Swapping side chains on a minibinder against an EFTu/EF1A domain protein

The starting design was an 85-residue minibinder that laid its second helix across the strands of its target, a translation elongation factor EFTu/EF1A C-terminal domain-containing protein from Bacteroidota. All structures and binding effects described here were computed, not measured.

Target sequence: MVNDLIIIKASLSMKKTEDGGRKSGFLSGYRPSHVFEMPTDLSNLKTYIGDIQFEGQELFYPGETKIVTVRFLRHPAIEKHIRVGQKWFINEGAITLGTGEILEVLT

Starting design: DKKERKKFLSRIAEAFKGAKSIRDVSFEAEARLAQFLNDHPELRRIFWKRVNALSPKLSAAIAGGSFEGYSMAAIAAAVEELLKQ

In silico complex, binder last:
Amino acid sequence: MVNDLIIIKASLSMKKTEDGGRKSGFLSGYRPSHVFEMPTDLSNLKTYIGDIQFEGQELFYPGETKIVTVRFLRHPAIEKHIRVGQKWFINEGAITLGTGEILEVLT
Amino acid sequence: DKKERKKFLSRIAEAFKGAKSIRDVSFEAEARLAQFLNDHPELRRIFWKRVNALSPKLSAAIAGGSFEGYSMAAIAAAVEELLKQ
């Protein structure tokens, strides 16, 4: 199980609600979709479930930027994206809710 | 093989059918379903078409990604639709 996880430290910036982001904050453990490639034909969109973790019991609000830990289930297709400096999107369905940048690869 | 796919999809369908919210579904089960859909684009299209028909949240023209905010029963029904394929 542990060897099956990709764990990264990242800067996560969530869109403001008025810019199309979430209407409410979220707690640590939120599992949105993560998108590394934005295809021209959105029927080809590939998404990965990633568990967002951060310290404390407070909400991560729309419009905020925080340092987080993200866990992905290891898969060859995602591994090519896992490098320091990689930027990616936080989605729920087709709606982009925020962006991330990998700061550190922990596993 | 076809038997392993059916076993996998059956377990996933049961996991969502028994859940009241995404928090009752394990991270692994959710992630494995997402990866399965990535690996089978035609099944992904069928899946999201069904989910959006039963639990409309997003445009039907765009493949979904996150299961957050959808009905767990709708997701289970969509997985069961894949078993028919």

On that helix, binder F27 nestled among target L5, R31, I49, G50, D51, R71 and F72. Binder R44 reached from the third helix to the target backbone at S43 and L45, while the binder loop from G65 to E68 lay near target Y30, S33 and E92. Each candidate was made from and compared with the baseline, meaning the best design so far.

Predicted binding by the R32A candidate resembled that of the baseline. On the second helix, arginine had rested against target L73, which alanine only grazed. That contact appeared dispensable, but the swap was not kept.

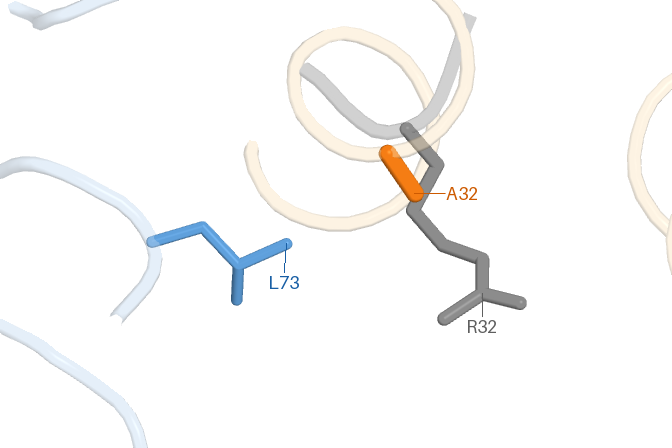
R32A beside target L73, with the old side chain in gray, the new one in orange and target residues in blue. In every panel, a dashed line is a polar contact in that particular model; the description keeps to bonds found in a majority of the models.

The sequence containing E30V was modelled to bind about as tightly as the baseline, which stayed in place. Valine, also on the second helix, still touched target I49 but gave up glutamate's salt bridge to target R31, suggesting that the charge pair added little overall.

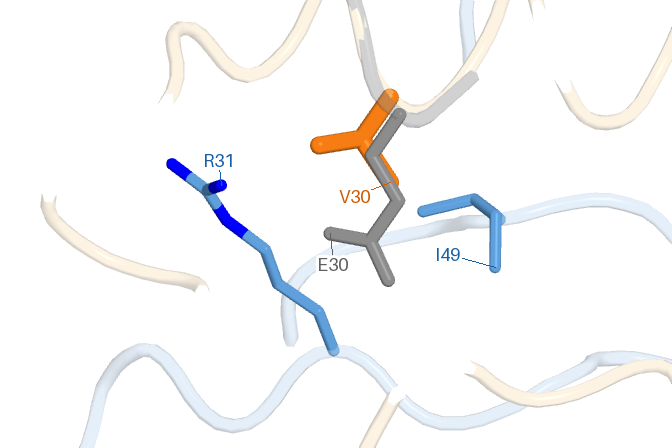
E30V with target R31 and I49.

For A63Y, the predicted verdict was an improved binder. This loop alanine had hardly reached the target, whereas tyrosine settled against target L42 and S43. The larger ring probably buried surface that a methyl group could not cover. A63Y joined the baseline.

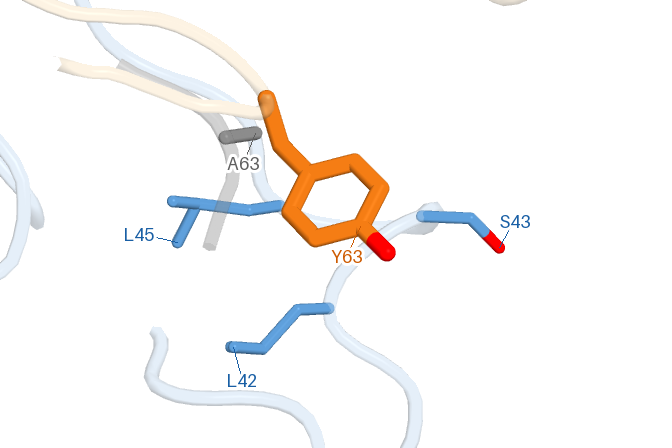
A63Y with target L42, S43 and L45.

Under R44K, the interface was predicted to weaken. Lysine kept the hydrogen bond to the backbone of target L45 but lost the one to S43. Since both side chains are positive, arginine's broad tip, able to bridge neighboring carbonyls, was the likely advantage.

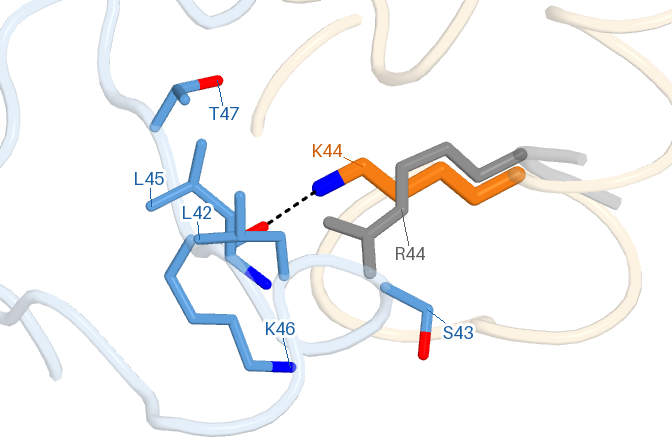
R44K with target L42, S43, L45, K46 and T47.

In the A34L+N38Y+S59E candidate, the modelled interaction was greatly weakened. On the second helix, leucine touched target I49 as alanine had, while tyrosine traded asparagine's hydrogen bonds with target K46 and T47 for contact with H75 and A77. The loop glutamate lost serine's contact with target I95. The binder also shifted on the target, and no single swap could be blamed.

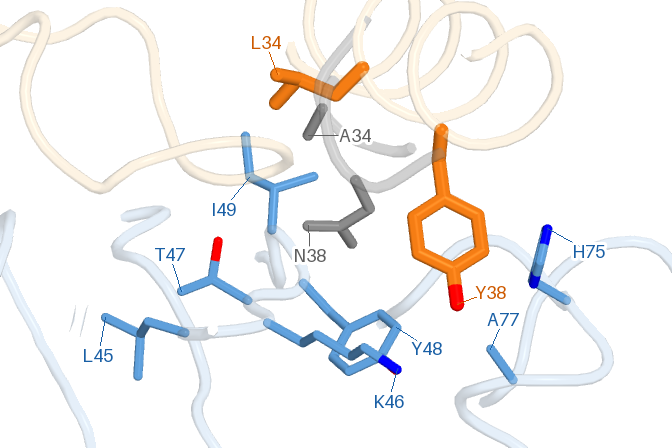
N38Y and A34L with target K46, T47, I49, H75 and A77.

The computed call for F27Y was that binding went down. Tyrosine kept most of phenylalanine's packing and added hydrogen bonds to the target backbone at I49, R71 and L73, though binder F67 lost touch with target I49. Burying a hydroxyl strips away its water, and that cost may have outweighed the new bonds.

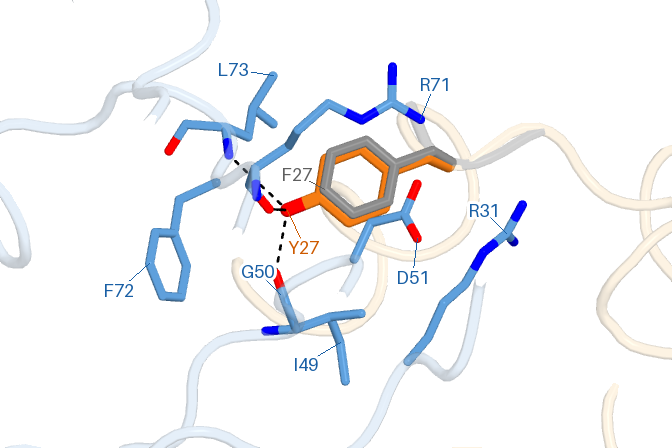
F27Y among target R31, I49, G50, D51, R71, F72 and L73.

Binding by the S59T candidate was predicted to roughly match the baseline. Serine and threonine both leaned on target I95, and the extra methyl group changed no contacts. Serine stayed.

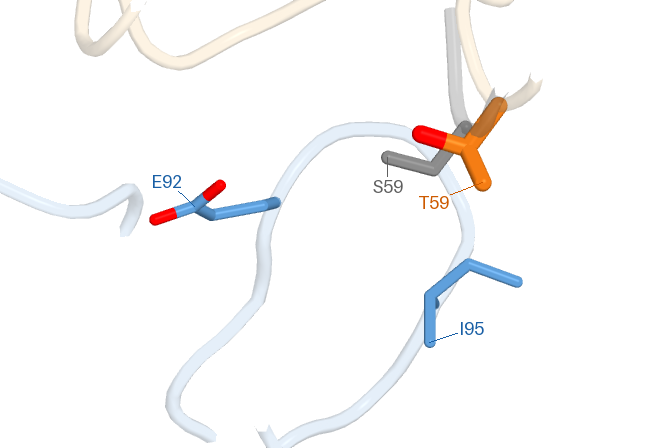
S59T with target E92 and I95.

The sequence containing E30T+A34S+S59Y was expected to bind more tightly. Threonine gave up the salt bridge to target R31, serine added a hydrogen bond to the backbone of target T47 while still touching I49, and tyrosine lay against target I95. The new bond or the broader ring could have helped, but neither was isolated. All three swaps entered the baseline.

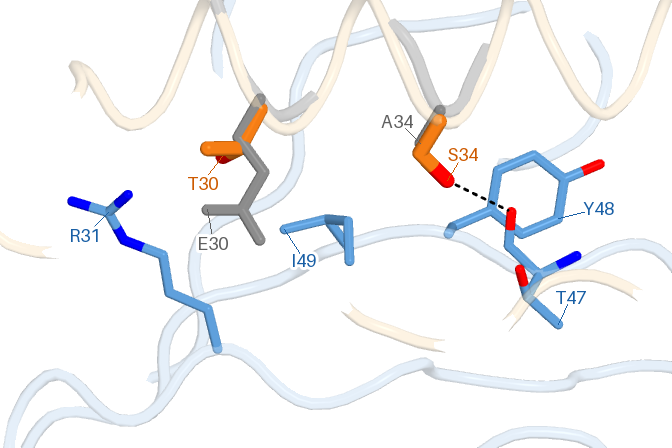
E30T and A34S with target R31, T47, Y48 and I49.

For I22V+E28D+R32Y, the computed verdict was an equivalent binder, so none was carried forward. Binder loop position 22 bonded to target R31 through its backbone, which valine could do as well as isoleucine. On the second helix, the shorter aspartate lost contact with target M1, and tyrosine took over arginine's place against target L73.

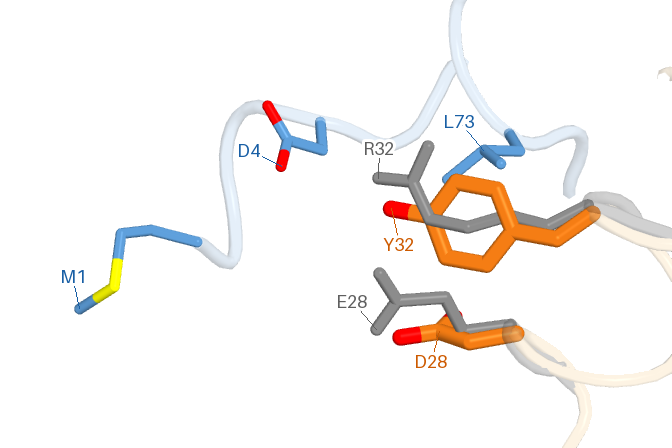
R32Y and E28D with target M1, D4 and L73.

Under S34L, the modelled interface became much weaker. Leucine still met target I49 but could not supply serine's hydrogen bond to the backbone of target T47. Binder Q35 also lost its bond to target L73. Because alanine had been tolerated here, bulk probably mattered along with the missing hydroxyl.

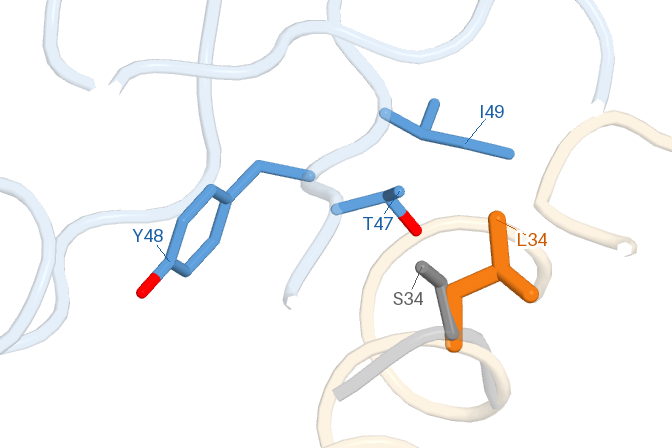
S34L with target T47, Y48 and I49.

In the R32E+R44Q+E68K candidate, the predicted interaction was sharply weakened. Glutamate only brushed target L73, and glutamine lost the backbone bonds to target S43 and L45. Binder E68 had contacted target Y30 and R31, whereas lysine brought a positive charge close to target R22. Lost bonds and repulsion were both plausible causes.

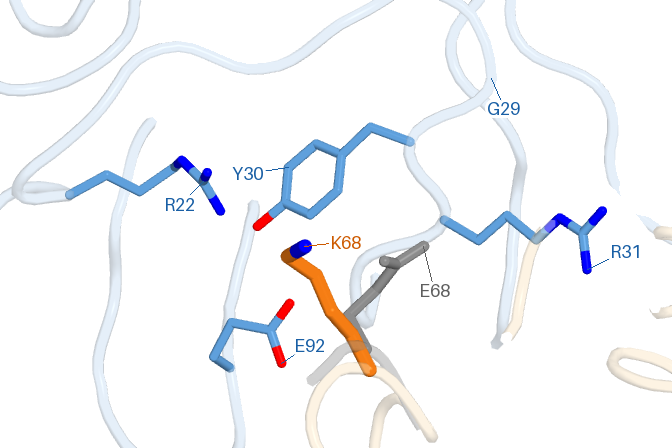
E68K with target R22, G29, Y30, R31 and E92.

The call for A31S+S34T+N38D was a steep drop in predicted binding. Along the second helix, serine preserved alanine's contact with target L73, but threonine lost the bond to target T47 despite carrying a hydroxyl. Aspartate still bonded to T47 while losing asparagine's contacts with target K46. Even similar side chains seemed a poor fit, at least in combination.

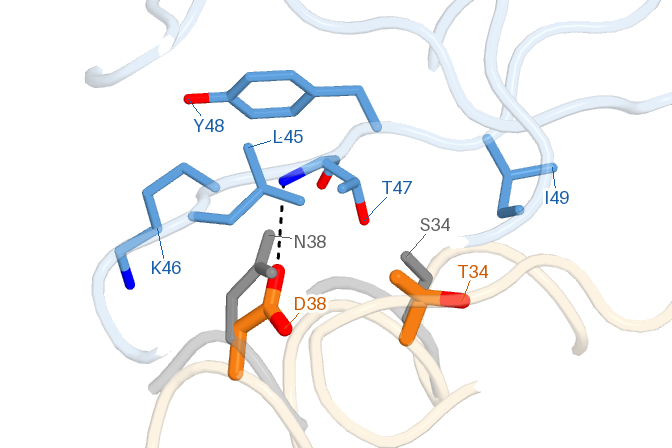
N38D and S34T with target L45, K46, T47, Y48 and I49.

Modelled binding by S26D+G65Y+E68A trailed the baseline by a wide margin. Binder loop position 26 remained at the fringe of target R31. Tyrosine reached further than glycine, bonding to target S33 and L42 and touching L45 and G93, while binder Y63 lost its contact with L45. Alanine exchanged glutamate's hold on target Y30 and R31 for contact with E92. The gains apparently failed to offset the disruption.

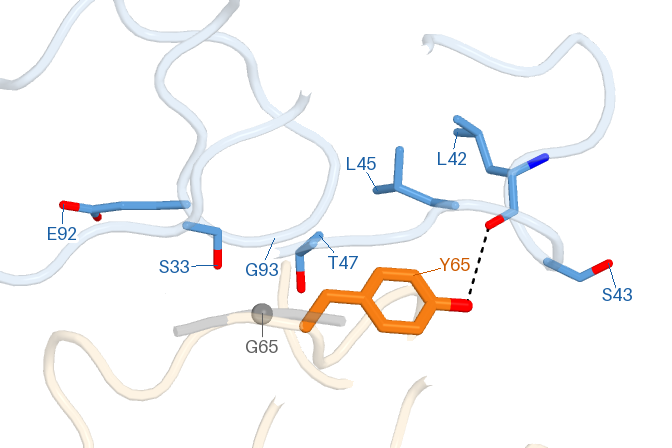
G65Y with target S33, L42, L45 and G93.

The sequence containing G64L was predicted to bind more loosely. The glycine backbone had bonded to target S33 and T47. Leucine instead touched target L45 and made a backbone bond with G93, while binder Y63 and S66 lost contacts with target L45 and E92, respectively. Glycine may have allowed a loop shape that leucine could not adopt.

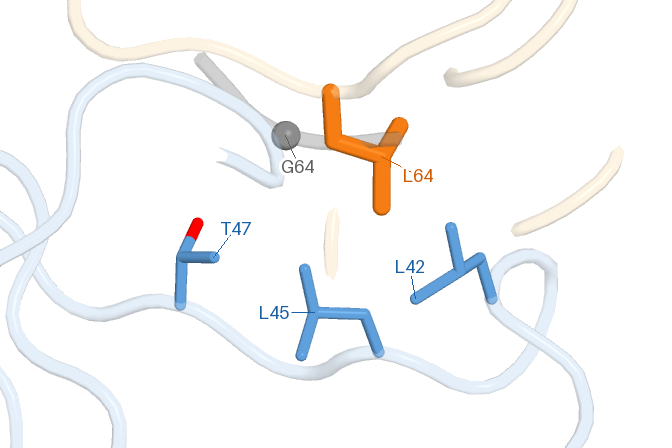
G64L with target L42, L45 and T47.

For Q35H, the modelled verdict was a better binder. On the second helix, glutamine had bonded to the backbone of target L73 and touched H75. Histidine dropped that bond but fitted against target Y48, L73 and H75, suggesting that a flat ring suited this partly aromatic patch. Q35H joined the baseline.

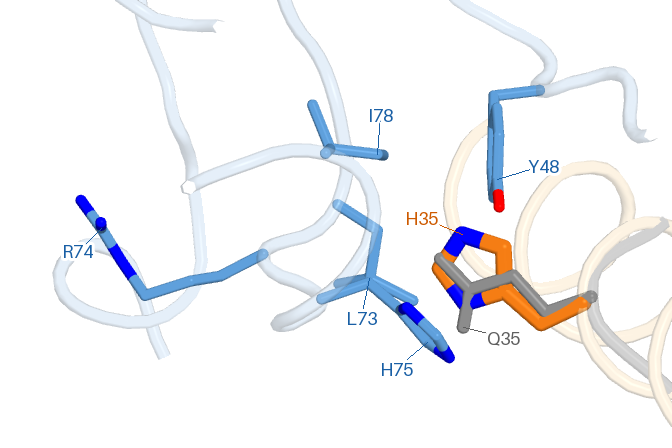
Q35H with target Y48, L73, R74, H75 and I78.

Under S26Y+R44F+G64H, the interface was expected to become far weaker. Tyrosine, like serine, scarcely reached target R31. Phenylalanine made no lasting contact in place of arginine's hydrogen bonds, and histidine traded glycine's backbone bond to target T47 for contact with G93. This agreed with the single swaps at binder positions 44 and 64, though each one's share was unknown.

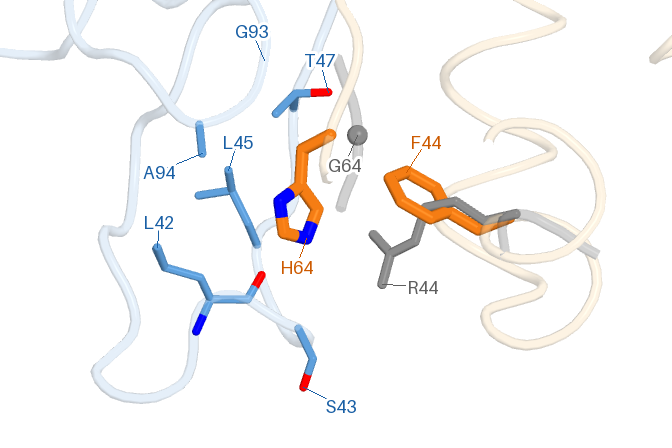
G64H and R44F with target L42, S43, L45, T47, G93 and A94.

In the G65P candidate, the computed interaction was severely weakened. Both residues merely skimmed target S33 and G93, so their own contacts did not explain the drop. Binder S66 lost its hydrogen bond to target E92, perhaps because proline's rigid backbone distorted the loop.

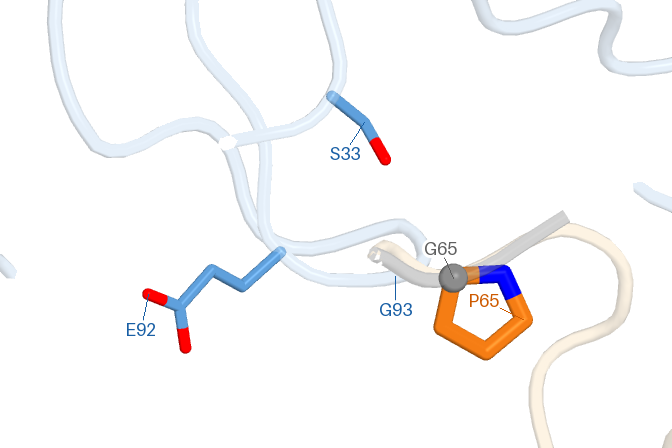
G65P with target S33, E92 and G93.

The best design overall carried E30T+A34S+Q35H+S59Y+A63Y. It was predicted to bind far better than the start, and its interface was modelled with confidence.

Final design: DKKERKKFLSRIAEAFKGAKSIRDVSFEATARLSHFLNDHPELRRIFWKRVNALSPKLYAAIYGGSFEGYSMAAIAAAVEELLKQ

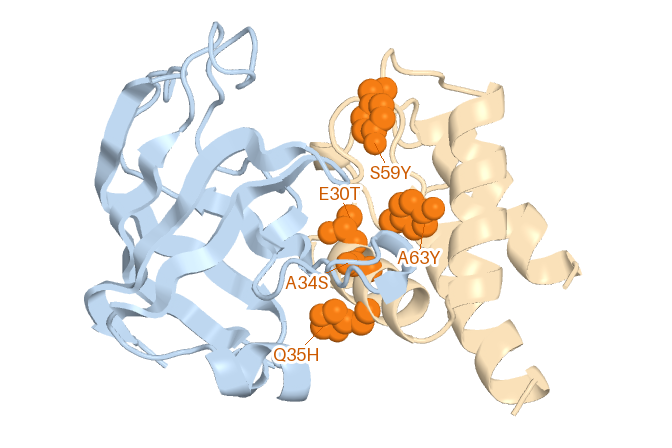
The whole final complex, with the target in pale blue, the binder in pale orange and side chains that differ from the start as orange spheres.

Against this target, the predictions favored a second helix with phenylalanine at binder position 27 on the target strands and histidine at 35 against target Y48, L73 and H75. A small serine at 34 and asparagine at 38 bonded to the backbone of target T47, although 38 was only varied alongside other swaps. Beyond that helix, they favored arginine at binder position 44 to bridge the target backbone, tyrosine at 63 to cover target L42 and S43, and glycines at 64 and 65. Support for binder T30, Y59 and E68 came only from combined swaps, while positions 30 and 32 tolerated change. The predictions argued against a hydroxyl on the ring at 27, bulk at 34 or 64, any tested replacement for arginine at 44, proline at 65 and, less certainly, a positive charge near target R22.